Interviewer: How does a nanobody grip a surface where exposed strands and a helix set greasy side chains among charged ones? That is the problem at this site on a BLUF domain-containing protein from Brevundimonas.

The target sequence: MARSLERLAYRSRATVSVDSLLLIADVLAVSQRNNRRDGVSGALTYSDGVFFQVVEGYPEDLDRLLRRLSEDPRHSAITIVHRAPVAGRLFGEWSMTAPRIAPDLAPAMKKAVEESDIAPSLAIETLRRLATASPQAD

The starting nanobody: EVQLVESGGGLVQAGGSLGLSCSASGLTSSLVFMGWYRQAPGKQREFVARITSNGGAVYADTVKGRFTISRDNAKNTVYLQMNSLKPEDTAVYYCSSLSRTVNWYWGQGTLVTVSS

Predicted complex (target, then binder):
């Protein structure tokens, strides 16, 4: 009997005004460590103070992730835009990846994040395409 | 801002069945899911089942195939049908929900006792 895999997508605001590369690197390193421990996979993007994150895992592991996120001082205004059971992982190659986004693609990703309340599947797929096109070692 | 009211608990013999229900009131449009957690004496609260507004259901491994969660969106009510009950299912069952802003809501709990 297959275990119930879920995908969770959420936005949050960064609580500090720091260099975007340093902030992303710190969030990424913590996420990679926690996700590796918990069997979670995912990707994130950051633009103009807003994180968008997509993670995949089992129900209890994602519940713990959300509790940790609620206590994390680097994030505020957390908004879940999608949580649903899924048949397979889209980001299974990474415990967490933060794909580099070419400047000509950045507006499309930003718009997809801004509209993720209405069209979460498009935001998730856009991030998946960018993660595949610009792979990073985990 | 959201209130959850459970019903349906009780005493049942092993192998038996029991149905729980939970009605939500208040700002229910902000809820990502409704579901059930349980806590046996001396143990941590654990996930049982949840369902989203569009019908996606997720179950803990220990209850798959025996429990079914369902939803009546018009009444903002979720149901947990528990079949093939075992003494290990004895617990206080809590209705729970999670808002988009990561606020957890809990019902008062209803006791389910499964005798051997």
């Amino acid at each position: 009997m297959a275990r119930s895999l879920e995908r969770l997508a959420y936005r949050s605001r960064a609580t500090v005004s720091v260099d975007s590369l340093l902030l992303i690197a710190d969030v990424l390193a913590v996420s990679q460590r926690n996700n590796r421990r918990d069997g979670v996979s995912g990707a994130l993007t950051y633009s103009d103070g807003v994180f968008f994150q997509v993670v995949e895992g089992y129900p209890e592991d994602l519940d713990r992730l959300l509790r940790r996120l609620s206590e994390d001082p680097r994030h505020s205004a957390i908004t879940i835009v999608h949580r649903a059971p899924v048949a397979g992982r889209l980001f299974g190659e990474w415990s967490m990846t933060a794909p580099r986004i070419a400047p000509d693609l950045a507006p499309a990703m930003k718009k997809a994040v801004e509209e993720s309340d209405i069209a979460p599947s498009l935001a998730i797929e856009t991030l998946r395409r960018l993660a595949t096109a610009s792979p990073q070692a985990d | 801002e959201v209130q959850l009211v459970e019903s349906g608990g009780g005493l049942v013999q092993a192998g038996g069945s029991l149905g729980l229900s939970c009605s939500a009131s208040g700002l229910t449009s902000s809820l990502v899911f409704m579901g059930w957690y349980r806590q046996a004496p001396g143990k941590q609260r654990e996930f049982v089942a949840r369902i989203t507004s569009n019908g996606g259901a997720v179950y803990a491994d220990t209850v798959k195939g025996r429990f079914t969660i369902s939803r009546d969106n018009a009444k903002n009510t979720v149901y947990l049908q528990m079949n093939s009950l075992k003494p290990e299912d004895t617990a206080v069952y809590y209705c729970s929900s999670l808002s988009r802003t990561v606020n957890w809501y809990w019902g008062q709990g209803t006791l389910v006792t499964v005798s051997s």

Designer: It has to cover the nonpolar patches while leaving the charges with partners or water. All structures and outcomes here are computed, not measured. Numbering runs sequentially along each chain, with no antibody scheme, and every swap is in the binder.

Interviewer: Relative to the start, is the N54->E/G56->L mutant a tighter or a looser binder?

Designer: Tighter, by prediction, so it becomes the running best. In CDR2, G56 only grazes target P85, whereas leucine rests against its ring. Position 54 makes no lasting contact either way, and binder R100 gains a salt bridge to target D117. Covering the proline plausibly helps, though the swaps aren't separated.

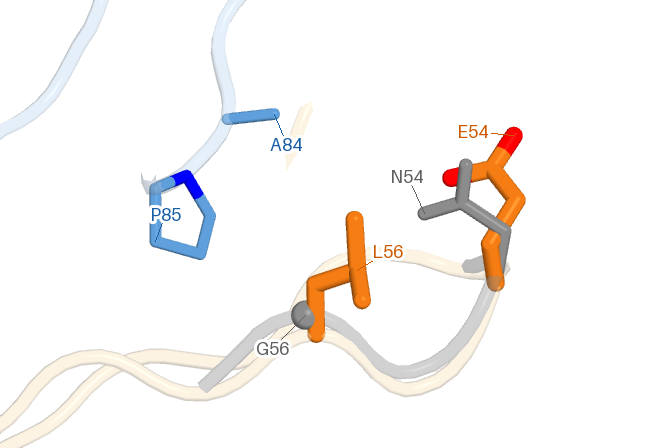
G56->L and N54->E near target A84 and P85, with old side chains gray, new ones orange and target residues blue. The close-ups each come from a single predicted structure, whose polar contacts are dashed; the text follows the consensus of the predictions, so the two can differ.

Interviewer: What does V58->P/R100->Y/V102->I do to binding?

Designer: Predicted binding becomes much weaker, with no reliable placement of the binder. In the running best, V58 lies against target E6, P59 and P85, while in CDR3, V102 meets target L66, I78 and I80, and R100 hydrogen-bonds to target I80's backbone. Tyrosine cannot keep R100's salt bridge, but any of the swaps could be responsible.

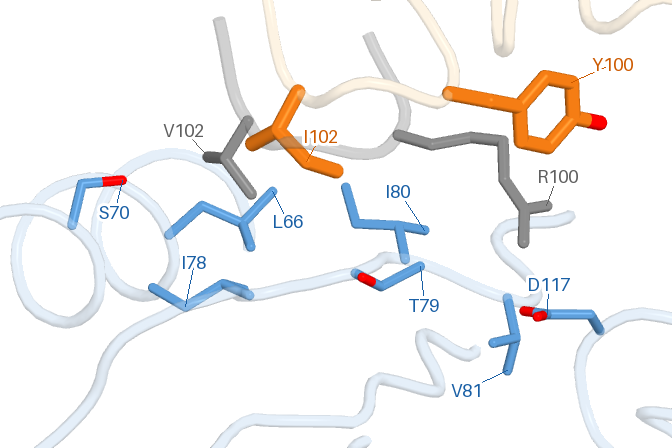
V102->I and R100->Y, overlaid on the earlier pose, near target L66, I78, I80 and D117.

Interviewer: Does V32->A/L56->N/V58->I tend to improve or spoil binding?

Designer: It is predicted to spoil it badly, leaving the pose uncertain. Alanine shortens a CDR1 side chain that touches target I80, asparagine puts a polar group where leucine covers target P85, and isoleucine adds bulk at 58. Disturbing several nonpolar contacts together may be the trouble.

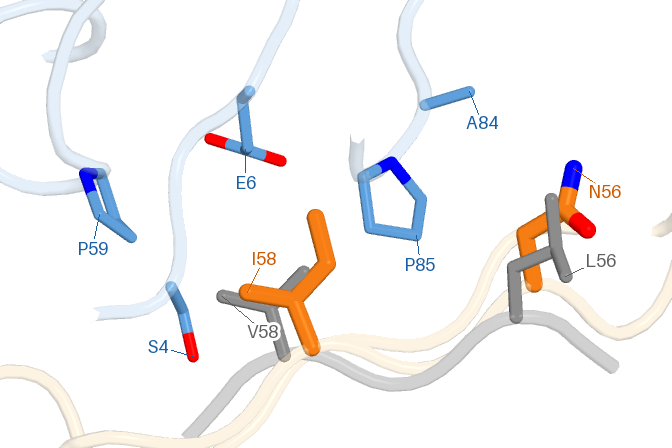
V58->I and L56->N near target E6, P59 and P85.

Interviewer: Does Y59->L/L98->F/S99->R disrupt the association?

Designer: Yes, severely in the prediction, and no trustworthy complex emerges. Binder Y59 and S99 only brush target S4 and I80 respectively, while L98 sits against that isoleucine. A ring and a long cation might crowd this stretch of CDR3, but that is a guess.

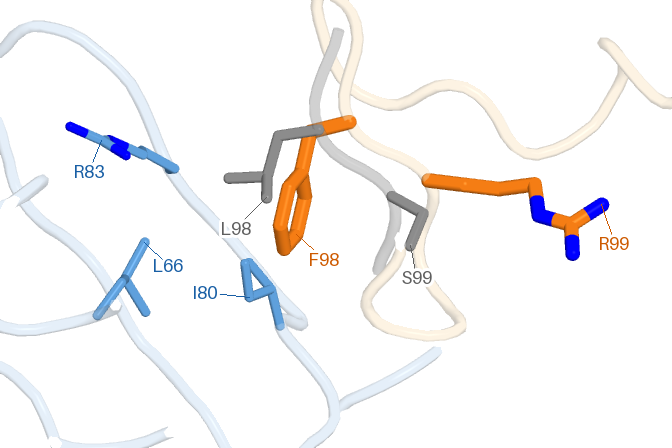
L98->F and S99->R, overlaid on the earlier pose, near target L66, I80 and R83.

Interviewer: Is F33->T tighter or looser than the running best?

Designer: Predicted tighter, and it is carried forward. Phenylalanine in CDR1 leans on target R83, which threonine hardly reaches. Binder R50 now nestles against target E6 and binder T52 against target A84, although binder V58 loses target P85. I infer that removing the ring lets neighboring residues settle better.

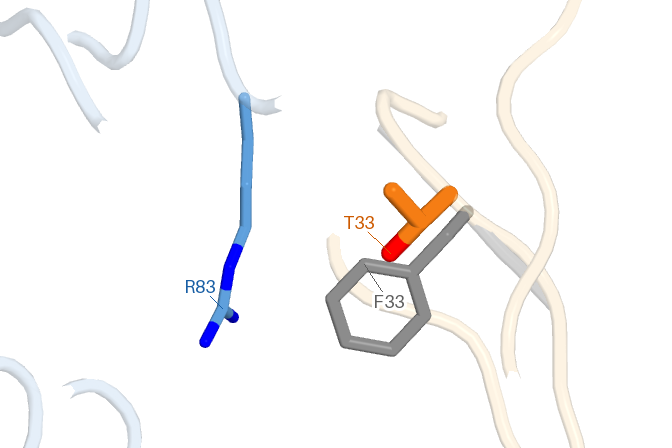
F33->T beside target R83.

Interviewer: What consequence does R50->K have?

Designer: Modelled binding is far weaker, without a dependable pose. R50, in CDR2, forms salt bridges with target E6 and D63, despite lying near the positive target R83. Lysine keeps the charge, so charge alone isn't enough. Its single amine probably cannot reproduce the hydrogen-bond geometry of arginine's flat tip.

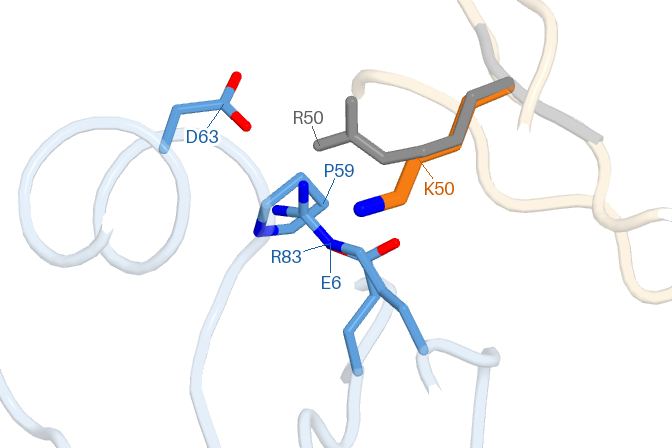
R50->K, overlaid on the earlier pose, near target E6, D63 and R83.

Interviewer: Does A57->I/S99->P help or harm binding?

Designer: It harms predicted binding greatly, and the docking becomes unreliable. A57 merely skims target P85, and S99 target I80, so contacts don't explain it. Proline restricts the backbone and isoleucine adds bulk, either of which could reshape a loop.

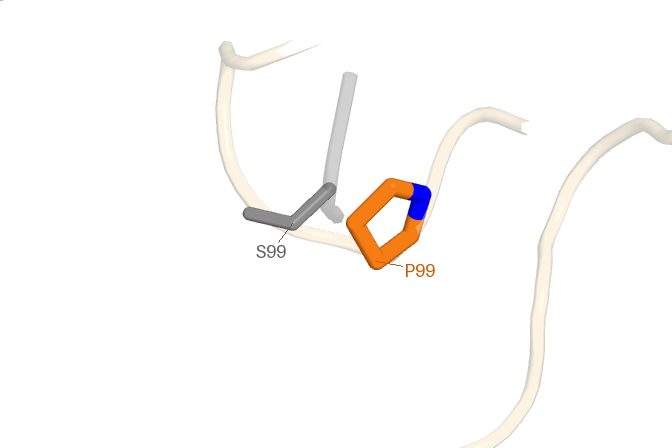
S99->P, with no target residue close enough to be drawn.

Interviewer: Is the association disrupted by R50->S/A57->I/Y59->F?

Designer: Yes, the prediction is far worse, with no credible binding position. Serine is too short and uncharged to replace R50's bridges to target E6 and D63. Binder Y59 bonds to target S4 through its backbone, which phenylalanine could also do. That makes serine a suspect, along with the recurring isoleucine at 57.

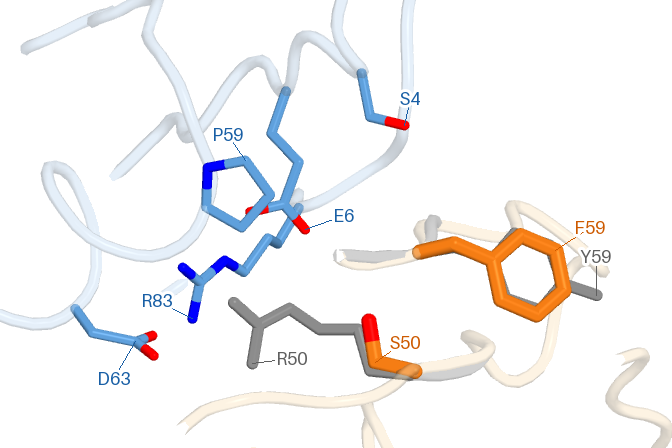
R50->S and Y59->F, overlaid on the earlier pose, near target S4, E6 and D63.

Interviewer: Does the L56->S/W104->F mutant bind more tightly or more loosely?

Designer: Much more loosely, the prediction says. Serine still meets target P85, though with less nonpolar surface than leucine. In CDR3, W104 lies against D63 on the target's helix, and the smaller phenylalanine scarcely reaches it. Reduced coverage at either spot could explain the loss.

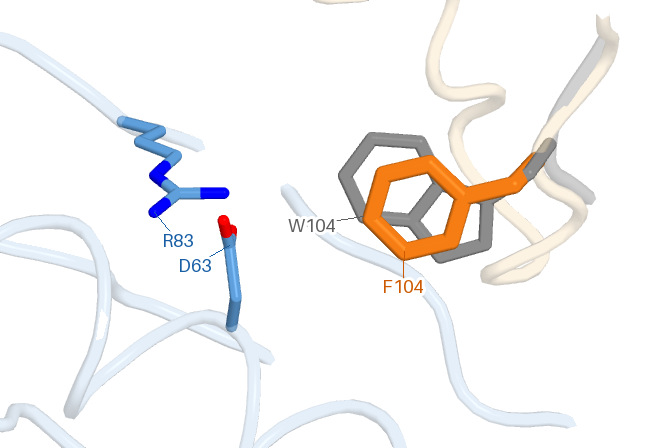
W104->F near target D63 and R83.

Interviewer: How does Y59->R/V102->L affect binding?

Designer: Predicted binding is about unchanged, so the running best stays. Arginine at 59 loses the backbone bond to target S4. Leucine at 102 keeps target L66 and I78 but trades I80 for L69 and S70, while binder V32 and T33 close on target R83. The gains and losses may cancel.

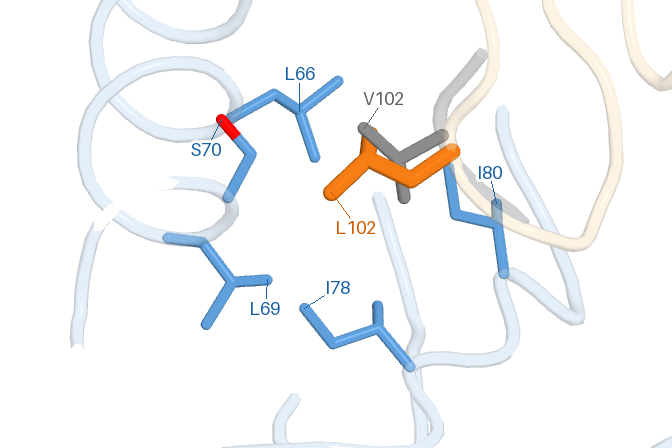
V102->L among target L66, L69, S70, I78 and I80.

Interviewer: Is binding improved or spoiled by L56->I/T101->I/W104->H?

Designer: Badly spoiled in the prediction, which finds no convincing arrangement. Isoleucine branches differently from the leucine covering target P85, and T101 has only a glancing contact with target I78. Histidine offers a smaller, more polar ring than the tryptophan against target D63. I can't apportion the blame.

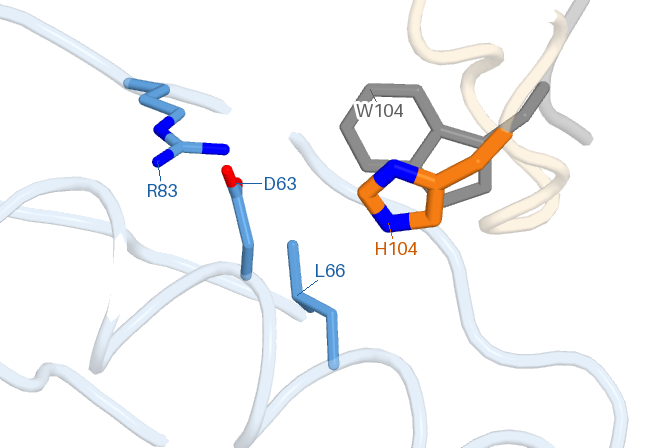
W104->H near target D63, L66 and R83.

Interviewer: Does T33->Y disrupt the association?

Designer: Yes, predicted binding falls sharply. Tyrosine presses on target R83 and binder V58 regains target P85, but the snug contacts of binder R50 with target E6 and binder T52 with target A84 disappear. This reverses the changes that came with threonine, suggesting that an aromatic ring here costs its neighbors more than it earns.

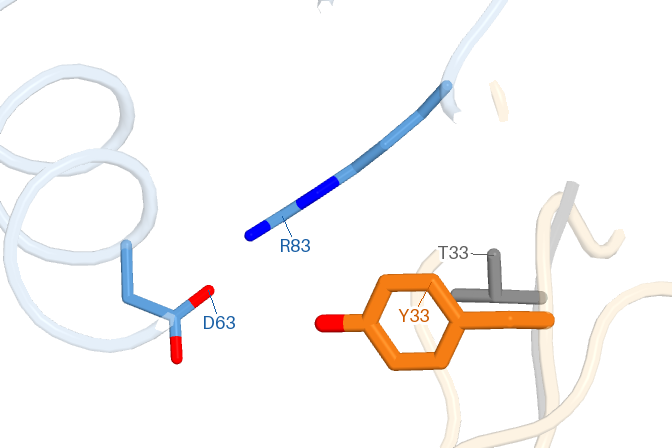
T33->Y near target D63 and R83.

Interviewer: Is Y59->K tighter or looser?

Designer: Neither; predicted affinity roughly matches the running best, which stays. Lysine gives up the backbone bond to S4, in a loop near the target's N-terminus. Meanwhile binder R50 bonds to the backbone of target P59 and binder V58 settles against that proline, perhaps compensating.

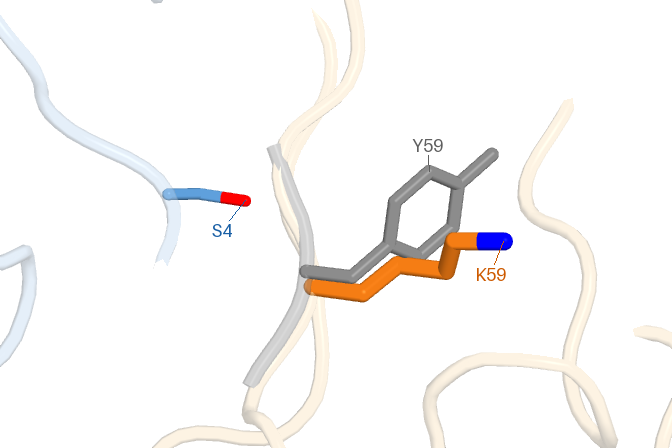
Y59->K beside target S4.

Interviewer: What follows for binding from R50->H/E54->Y/N103->K?

Designer: Modelled binding becomes stronger, and this is the new running best. Histidine replaces arginine's salt bridges with a hydrogen bond to target E6, and probably eases repulsion from target R83. Where glutamate had no lasting partner, Y54 lies along target H82, R83 and A84 and hydrogen-bonds to H82. Position 103 stays out of contact.

Binder V32 also gains target R83 and binder V58 meets target P59 and P85, while binder T52 leaves target A84. The tyrosine's coverage of the strand is an attractive explanation, but no swap is isolated.

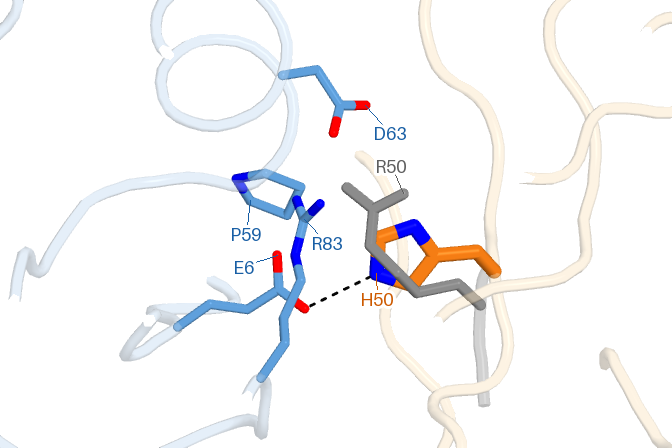
R50->H near target E6, P59, D63 and R83.

Interviewer: Does Y59->L on its own improve or spoil things?

Designer: It seems to do neither in the prediction, so tyrosine stays. The backbone bond to target S4 fades to a light touch, as with arginine and lysine, and appears dispensable. This points toward L98->F or S99->R as the earlier problem, although the background has changed.

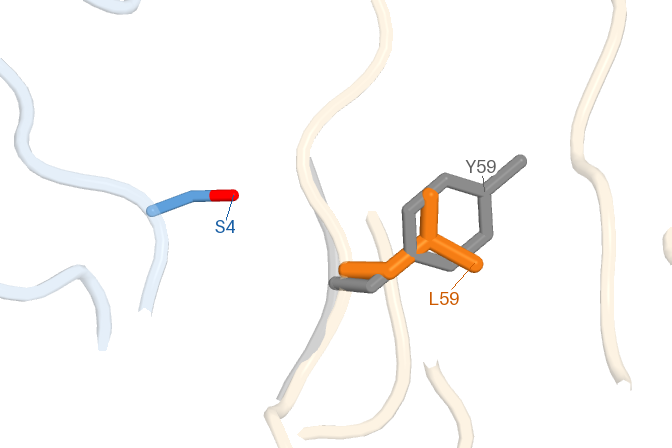
Y59->L beside target S4.

Interviewer: Does H50->R/R100->K/W104->M disrupt binding?

Designer: Yes, it is predicted to be far weaker. Arginine at 50 recovers the bridges to target E6 and D63, but again sits near target R83. K100 keeps the backbone-to-backbone bond with target I80 but loses the bridge to target D117. Methionine abandons tryptophan's contacts with target D63 and R67, and binder Y54 loses target H82. The restored bridges apparently cannot offset all that.

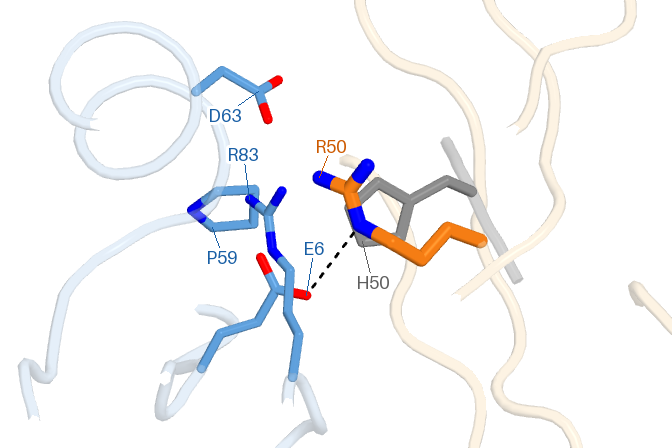
H50->R near target E6, P59, D63 and R83.

Interviewer: Is the T33->A mutant tighter or looser?

Designer: Far looser, as computed. Threonine's faint contact with target R83 vanishes, and binder V32 loses that arginine too. The drop is large for so little contact, so threonine may support the local shape. Given the aromatic results, the position seems to prefer intermediate size.

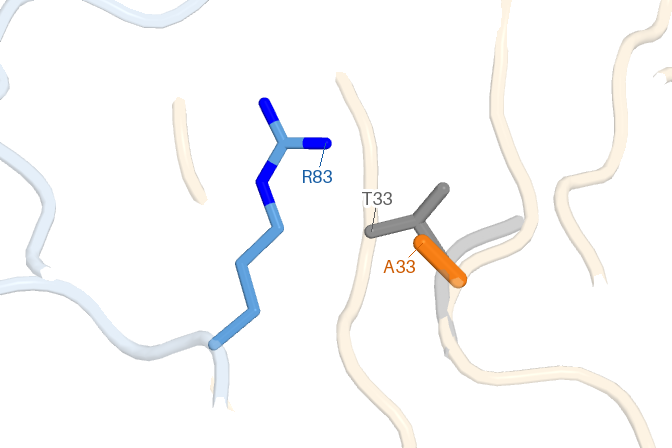
T33->A beside target R83.

Interviewer: What consequence does V58->I have?

Designer: Predicted binding becomes weaker. Isoleucine keeps valine's contacts with target E6, P59 and P85 and adds target S4, so the contacts alone don't explain it. The extra carbon may strain a space that valine already fills.

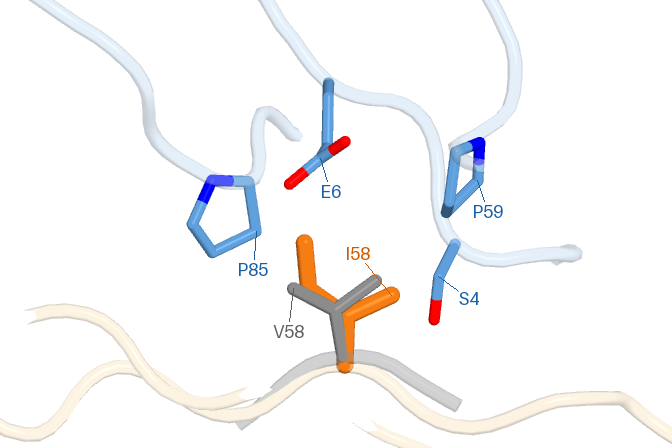
V58->I among target S4, E6, P59 and P85.

Interviewer: Which design comes out best overall?

Designer: The one carrying F33->T/R50->H/N54->Y/G56->L/N103->K. It is predicted to bind far better than the start, with a confidently modelled interface.

Its sequence: EVQLVESGGGLVQAGGSLGLSCSASGLTSSLVTMGWYRQAPGKQREFVAHITSYGLAVYADTVKGRFTISRDNAKNTVYLQMNSLKPEDTAVYYCSSLSRTVKWYWGQGTLVTVSS

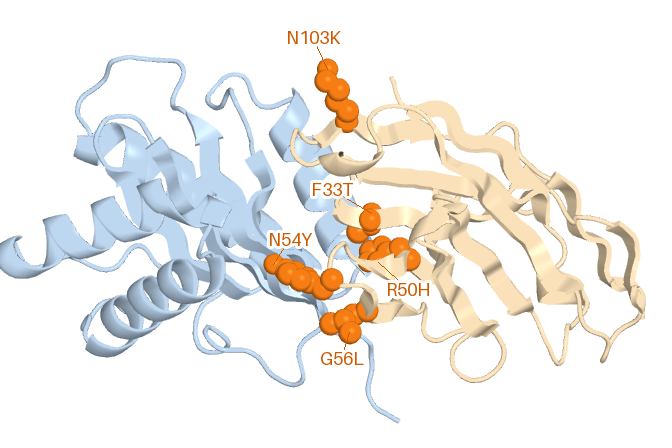
The whole final complex, with the target pale blue, the binder pale orange and side chains that differ from the start as orange spheres.

Interviewer: What does this target want from a binder?

Designer: The predictions favor close-fitting cover for its strands and helix. In CDR2, that means Y54 along target H82 to A84, L56 on target P85, and compact V58 between target E6, P59 and P85. Position 50 partners target E6 through histidine in the best design, or arginine in earlier ones. In CDR1, threonine is favored at 33, beside V32 on target I80 and R83.

In CDR3, nonpolar L98 and V102 cover the patch around target I80, R100 joins that residue's backbone and bridges to target D117, and broad W104 covers target D63 and R67. These CDR3 preferences are less certain, since none was changed alone. The unvaried framework adds Y37 on target D63, F47 on target P59 and E60, D61 on target R3, and K64 on target A2.

Binder position 59 tolerates quite different side chains. The predictions argue against aromatics or alanine at 33, lysine at 50, extra bulk at 58 and, more tentatively, a smaller side chain at 104.